A binder for bacterial large ribosomal subunit protein bL21 faces a surface of mixed chemistry. The site is built from strands and adjoining loops, where leucine, isoleucine and valine lie among charged and polar groups, so a partner has to cover the hydrocarbon without stranding a charge or a hydrogen-bonding group. All structures and binding effects described here were predicted by computation, and none was measured.

The target sequence was: MFAIIELGAKQFKVSPDQVFVAEKTGNTVGSTVETKVLLLSDNNKVNIGSPALSGAKVTLKVLEDCKGEKIHGFKYKKRKNYKKSWGHRQQLQKLQVVSISG

The starting design, a 92-residue minibinder, was: QHFDLLDSYENYEISKEALNILKKMEESGDSIKYIDELKKVFKRSKNQVMKEILYDLISKLKSKKERKEIIENYINVFRKMVEYREKKLKNQ

Backbone model:
């Protein structure tokens, strides 16, 4: 059993009890999030929405906040201002699939 | 709103190929030849979510259990993906 969900601007394949990392949802640690379901596979029954399945939902639990790896800007030598480097870390959350229904 | 799975031209082309192969499987009753064709489609697909869908289909077909139902289900899935994109193209 699995589902394809939309979370933010991205799609994820998720299974029951799966833990994964995504961009911060705007919800606090310990809270739950319901997502739009694009596709649901349950044994031999697969359904896809156009674009979403109205009768399906996936509930996620926010486990913790975390940060991604630092991203460095890099430019080739013919630029005047080589020394400028930007560190950026994505604001992420660890999520757990609590339920998949539909 | 943009959905990478449904709004991708690559995924639209992949869906048309998979749909055509599945219809041939349904008509012929010969699955081994067409499973190999589906594996080639899987290898060409670059979208991770589409690859997961194709992987699920191929795995279920190889199990041989309830193959007719699996084919009918996935024909419907890929038909809907094709129709979504075609409707969107008409509105451009």
């Amino acid at each position: 059993m699995f589902a394809i969900i939309e979370l933010g601007a991205k799609q994820f394949k998720v299974s029951p009890d799966q833990v994964f990392v995504a961009e911060k949802t705007g919800n606090t640690v310990g809270s739950t999030v319901e997502t739009k379901v694009l596709l649901l596979s349950d044994n031999n029954k697969v359904n896809i929405g156009s674009p979403a399945l109205s009768g399906a939902k996936v509930t996620l639990k926010v486990l913790e906040d975390c940060k991604g790896e630092k991203i460095h800007g890099f430019k080739y030598k013919k630029r005047k201002n080589y020394k400028k480097s930007w560190g950026h870390r994505q604001q992420l959350q660890k999520l757990q699939v609590v339920s998949i229904s539909g | 709103q943009h959905f990478d799975l449904l709004d991708s031209y690559e995924n639209y082309e992949i869906s048309k190929e998979a749909l055509n192969i599945l219809k041939k499987m349904e008509e012929s009753g010969d699955s081994i030849k067409y499973i190999d064709e589906l594996k080639k489609v899987f290898k060409r697909s670059k979208n991770q979510v589409m690859k997961e869908i194709l992987y699920d289909l191929i795995s279920k077909l190889k199990s041989k259990k309830e193959r007719k139902e699996i084919i009918e289900n996935y024909i419907n899935v890929f038909r809907k993906m094709v129709e979504y994109r075609e409707k969107k193209l008409k509105n451009q």

This design met the target through its N-terminal loop, helices 3 and 4, and the loop between them. It served as the initial running best, and each variant was made from, and compared with, the running best of the time.

Y84K replaced a helix 4 tyrosine that rested against target Pro51. According to the prediction, the variant bound worse than the running best. The lysine only grazed target Ser50 and Pro51, and binder Phe3 lost two contacts. A flexible, charged chain probably covered proline less well than a ring.

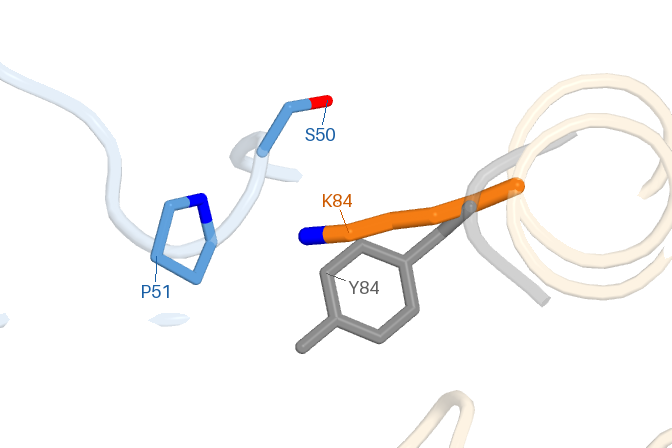
Y84K beside target Ser50 and Pro51, with the old side chain gray, the new one orange and target residues blue. Here and below, any dashes link polar atoms that lie close in one sampled model; only those that persist from model to model count as bonds in the text.

N76L altered a helix 4 asparagine with no lasting hold on the target. The modelled interaction was essentially unaffected. Leucine made no steady contact either, which likely explains the tolerance, and Asn76 was kept.

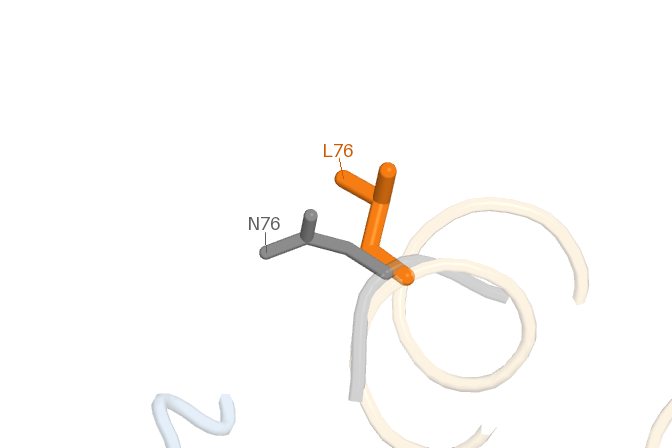
N76L, with no target residue near enough to draw.

D56H exchanged the helix 3 aspartate that lay against target Phe2. The binder was now predicted to bind far less readily, and no reliable pose emerged. The ring may have been too bulky, or the negative charge may have mattered.

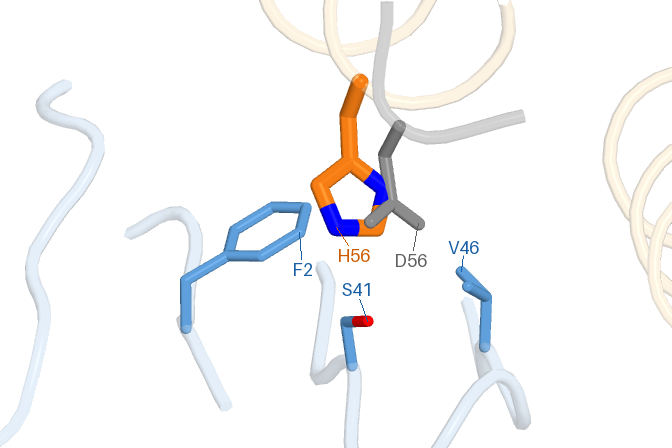
D56H with target Phe2, Ser41 and Val46.

V49S, E66M, N73I and Y74K came together. Val49 had touched target Ile4 and Gln11, and Glu66 had hydrogen-bonded to target Asn44. Asn73 had met target Lys45 and the backbone of Val46, a residue also covered by binder Tyr74. For this binder, the set severely hindered predicted binding and left the pose uncertain. Lost nonpolar cover and hydrogen bonds were plausible causes, though inseparable.

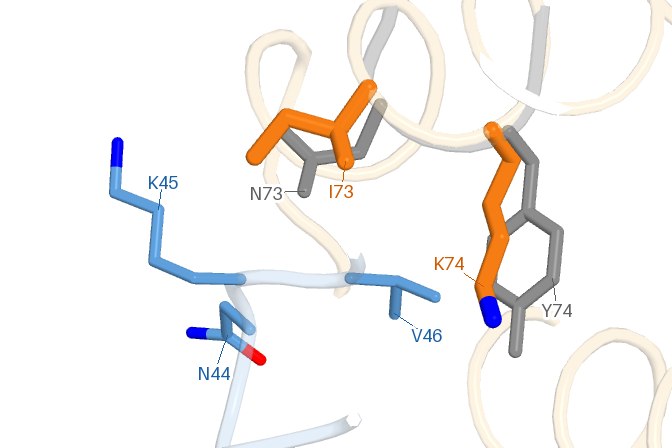
N73I and Y74K, laid onto the earlier pose, with target Asn44, Lys45 and Val46.

Q1E, D4S, E66G and V77I changed three loop residues, hydrogen-bonded respectively to target Glu6, Gln11 and Asn44, and a helix 4 valine lying on target Val46 and Ile48. The computed effect on binding was a reduction. Ile77 additionally reached target Asn47, but all three hydrogen bonds disappeared and binder Phe3 lost its packing, suggesting a loosened N-terminal loop.

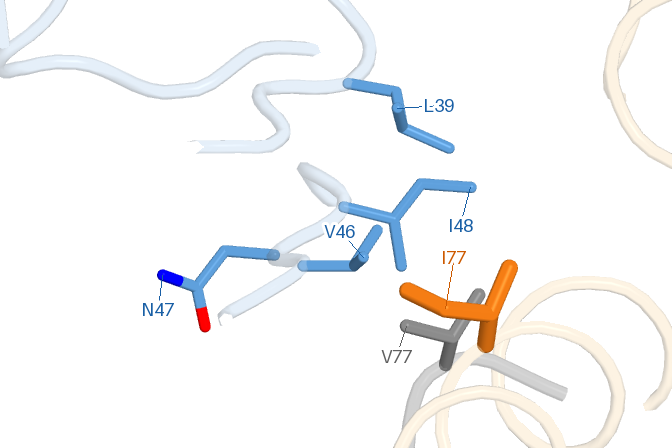
V77I with target Leu39, Val46, Asn47 and Ile48.

F3L, L5A, E52R and E69L were combined next. Phe3 had contacted target Glu6, Leu38 and Pro51, and Glu52 had formed a salt bridge with target Lys13; Leu5 had made only glancing contacts and Glu69 no steady ones. The variant was predicted to bind much worse, with no dependable pose. Placing arginine opposite lysine may have contributed, as may shrinking the loop side chains.

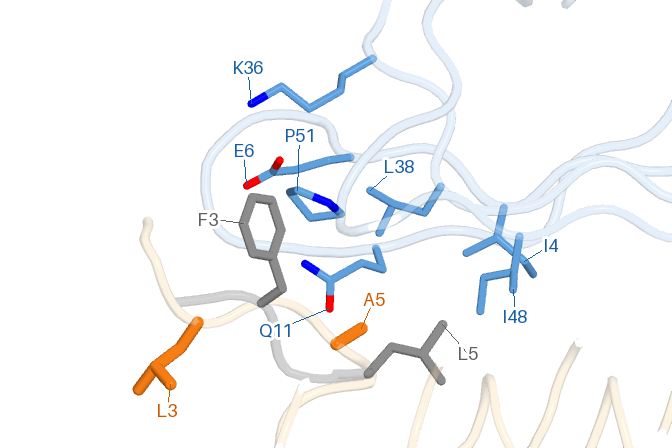
F3L and L5A, laid onto the earlier pose, with target residues including Ile4, Leu38 and Pro51.

F3Y added a hydroxyl to the loop ring that packed against target Glu6, Leu38 and Pro51. The predicted interaction benefited, and this variant became the running best. Tyrosine kept those contacts and hydrogen-bonded to target Lys36, while the backbone of binder Leu5 gained a bond to target Gln11. The hydroxyl apparently anchored the loop at no cost in packing.

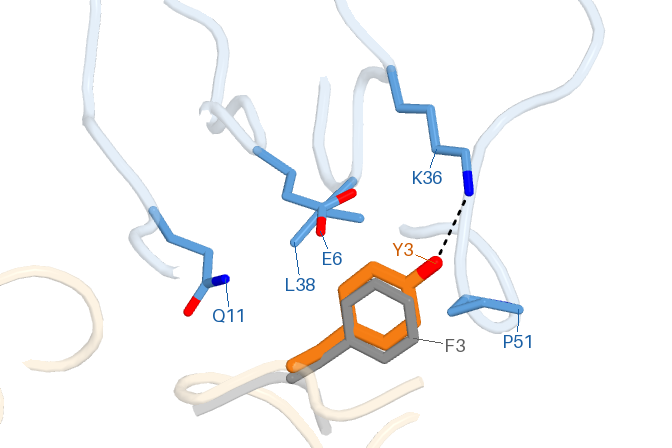
F3Y with target Glu6, Gln11, Lys36, Leu38 and Pro51.

K60H removed a helix 3 lysine that hydrogen-bonded to target Ser41 and the Asn43 backbone. The binder was then expected to bind far less readily. Histidine engaged target Asn44 instead, the pose shifted, and binder Asp56 left target Phe2. Lysine's reach and charged tip probably helped hold the helix in position.

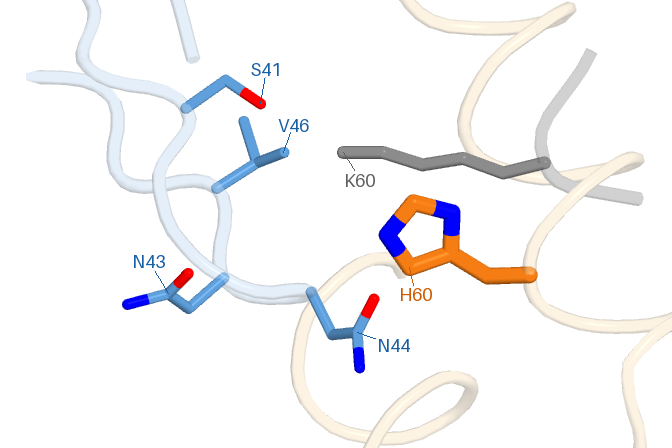
K60H with target Ser41, Asn43, Asn44 and Val46.

E52D, K60I, E66L and V77R altered the binder's partners for target Lys13, for Ser41 and Asn43, for Asn44, and for Val46 and Ile48, respectively. Together they greatly hindered modelled binding, and the complex could not be placed with confidence. Weakened polar links and a charge on a nonpolar patch were both possible causes.

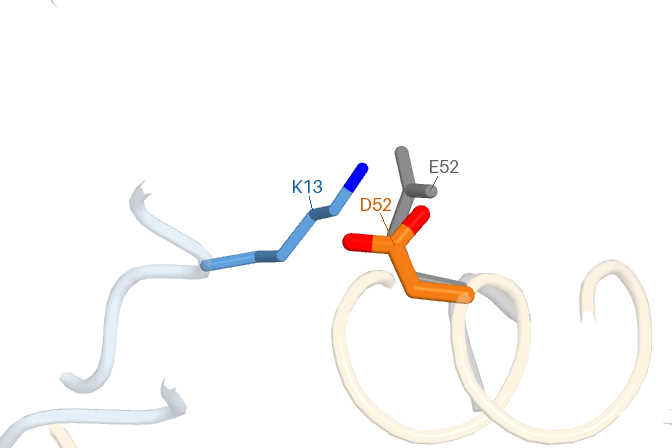
E52D, laid onto the earlier pose, with target Lys13.

Y84K was then made in the Tyr3 background, where Tyr84 covered target Ser50 and Pro51. Its predicted effect was a large reduction in binding. Lysine hydrogen-bonded to Ser50 but left Pro51, and binder Asp4 and Leu5 lost their backbone bonds to target Gln11. One polar contact seemingly could not replace the ring's packing.

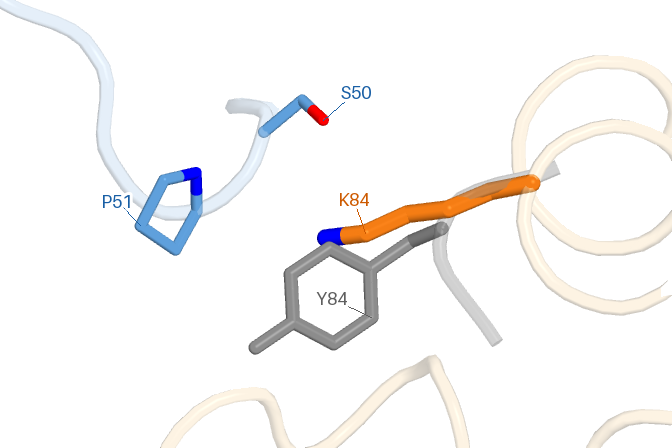
Y84K with target Ser50 and Pro51.

K51R exchanged a helix 3 lysine that had no persistent target partner. According to the prediction, the variant bound much like the running best and was not adopted. Arginine preserved the charge and likewise found no partner.

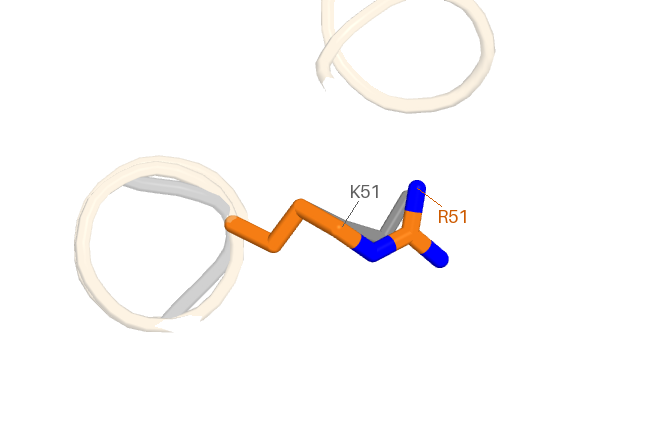
K51R, with no target residue within drawing range.

L6Q, E69S, V77E and Y84M formed one variant. Leu6 had packed against target Pro51, Val77 against target Val46 and Ile48, and Tyr84 against target Ser50 and Pro51, while Glu69 had brushed target Asn44 and Lys45. The computed interaction suffered. Glu77 kept its packing and bonded to the target's Ile48 backbone, but neither Gln6 nor Met84 held Pro51, and two backbone bonds to target Gln11 vanished. Those losses presumably outweighed the gains.

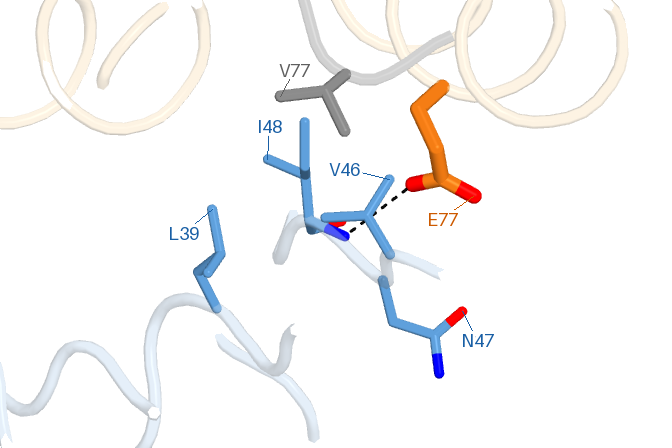
V77E with target Leu39, Val46, Asn47 and Ile48.

M81F enlarged a helix 4 residue resting on target Ile48. The binder was now predicted to bind much less readily. Phenylalanine still touched Ile48, but the N-terminal loop lost both backbone bonds to target Gln11 and the contact of Leu6 with target Pro51. The rigid ring may have displaced that loop where methionine could flex.

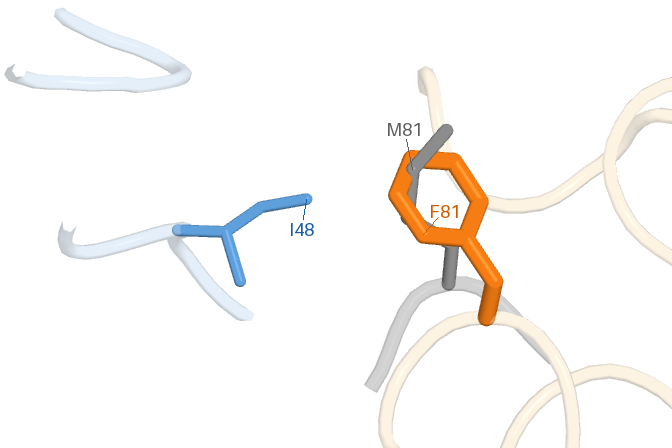
M81F with target Ile48.

E69D shortened a helix 4 glutamate that only skimmed target Asn44 and Lys45. For this binder, the mutation was about neutral for predicted binding and was not retained. Aspartate made no steady contact, and hydrogen bonds from binder Lys60 to target Asn43 and binder Glu66 to target Asn44 lapsed, suggesting that neither was essential.

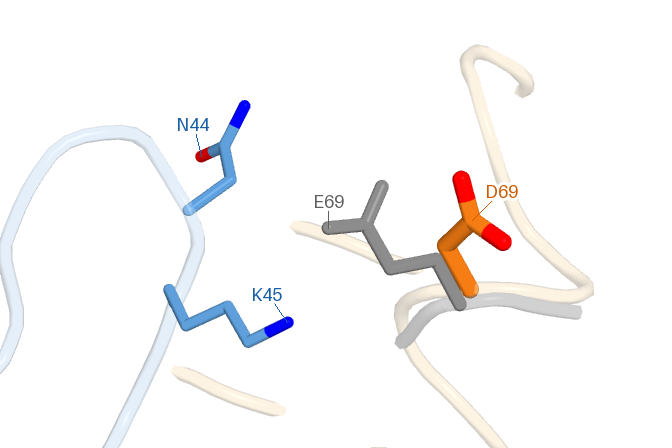
E69D with target Asn44 and Lys45.

L6E, K60I, E66K and Y74H changed residues that had contacted target Pro51, Ser41 and Asn43, Asn44, and Val46, respectively. The modelled effect on binding was a steep reduction, without a trustworthy pose. A carboxylate beside proline and the loss of Lys60 were both suspect, but neither was isolated here.

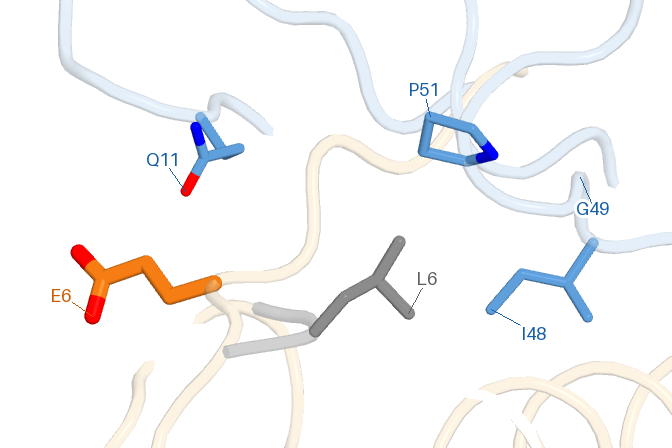
L6E, laid onto the earlier pose, with target Gln11, Ile48, Gly49 and Pro51.

L6F, N47Y, I71V and N76L were introduced together. Of the old residues, only Leu6 had a steady contact, with target Pro51. The variant was predicted to bind better and became the running best, carrying all four mutations forward. Phe6 spanned target Leu38, Ile48 and Pro51, and Tyr47 hydrogen-bonded to target Gln11, although binder Asp4 lost its backbone bond there and approached the like-charged target Glu6. Val71 and Leu76 made no steady contact, so the two rings were the likelier contributors, but credit could not be assigned.

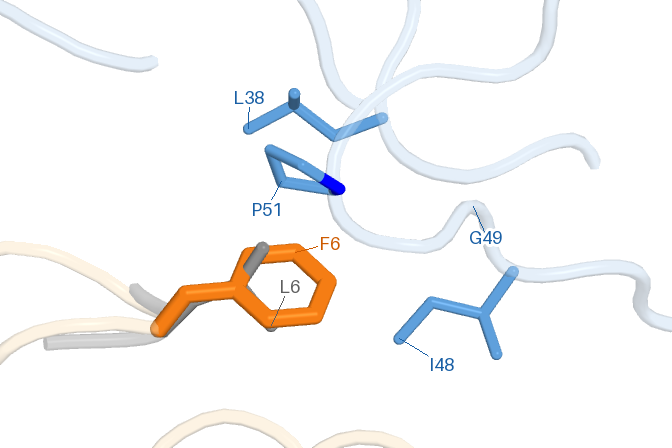
L6F with target Leu38, Ile48, Gly49 and Pro51.

L5A trimmed the loop leucine whose backbone bonded to target Gln11. The predicted interaction suffered greatly. Alanine scarcely reached Gln11, binder Tyr47 lost its bond to that residue, and binder Phe6 left target Pro51. Although the original bond came from the backbone, the leucine side chain probably kept the loop positioned to make it.

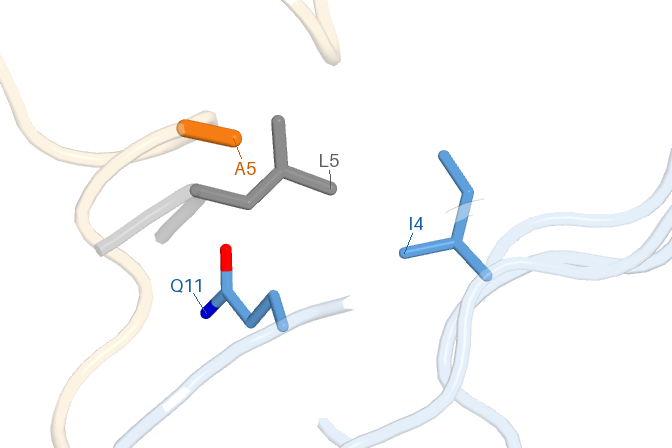
L5A with target Ile4 and Gln11.

E66S changed a loop glutamate that by then had no steady target contact. The binder was expected to bind about as before, and the running best stood. Serine made no lasting contact either, consistent with a peripheral position.

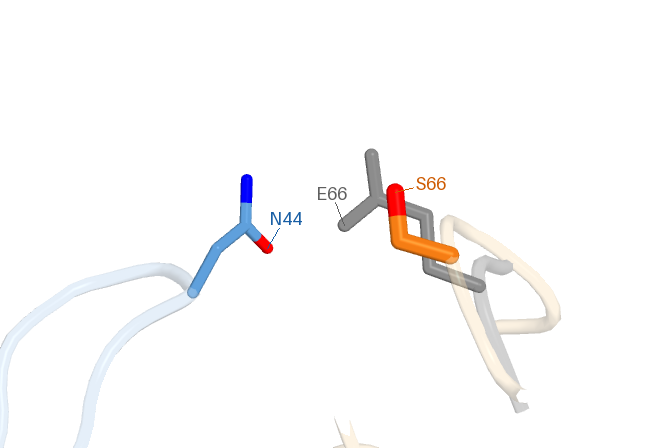
E66S with target Asn44.

The best design overall carried F3Y, L6F, N47Y, I71V and N76L. It was predicted to bind far better than the starting design, with a confidently modelled interface, although Tyr3 was no longer among its steady contacts.

Its sequence was: QHYDLFDSYENYEISKEALNILKKMEESGDSIKYIDELKKVFKRSKYQVMKEILYDLISKLKSKKERKEIVENYILVFRKMVEYREKKLKNQ

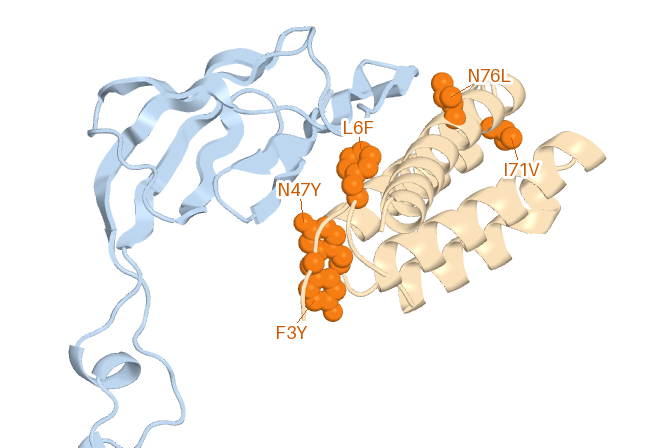
The final complex, with the target pale blue, the binder pale orange and side chains differing from the start as orange spheres.

The predictions favored nonpolar cover for target Leu38, Val46, Ile48 and Pro51: aromatic rings at binder positions 6, 74 and 84, valine at 77 and flexible methionine at 81. Binder Val49 and Ile53 extended this cover to target Ile4 and Leu39, though neither was tested alone. Tyrosine was preferred at binder position 3, and leucine at 5 appeared to position the backbone for target Gln11, which also bonded to binder Tyr47. Along helix 3, the favored design kept Glu52 beside target Lys13, Asp56 against target Phe2 and Lys60 bonded to target Ser41, while on helix 4 Asn73 and Lys80 bonded to the target backbone. Binder positions 51, 66, 69 and 76 tolerated the single substitutions tried. The predictions argued against histidine at 56 or 60, phenylalanine at 81, lysine at 84 and alanine at 5, and more generally against changes that loosened the N-terminal loop from target Gln11 and Pro51.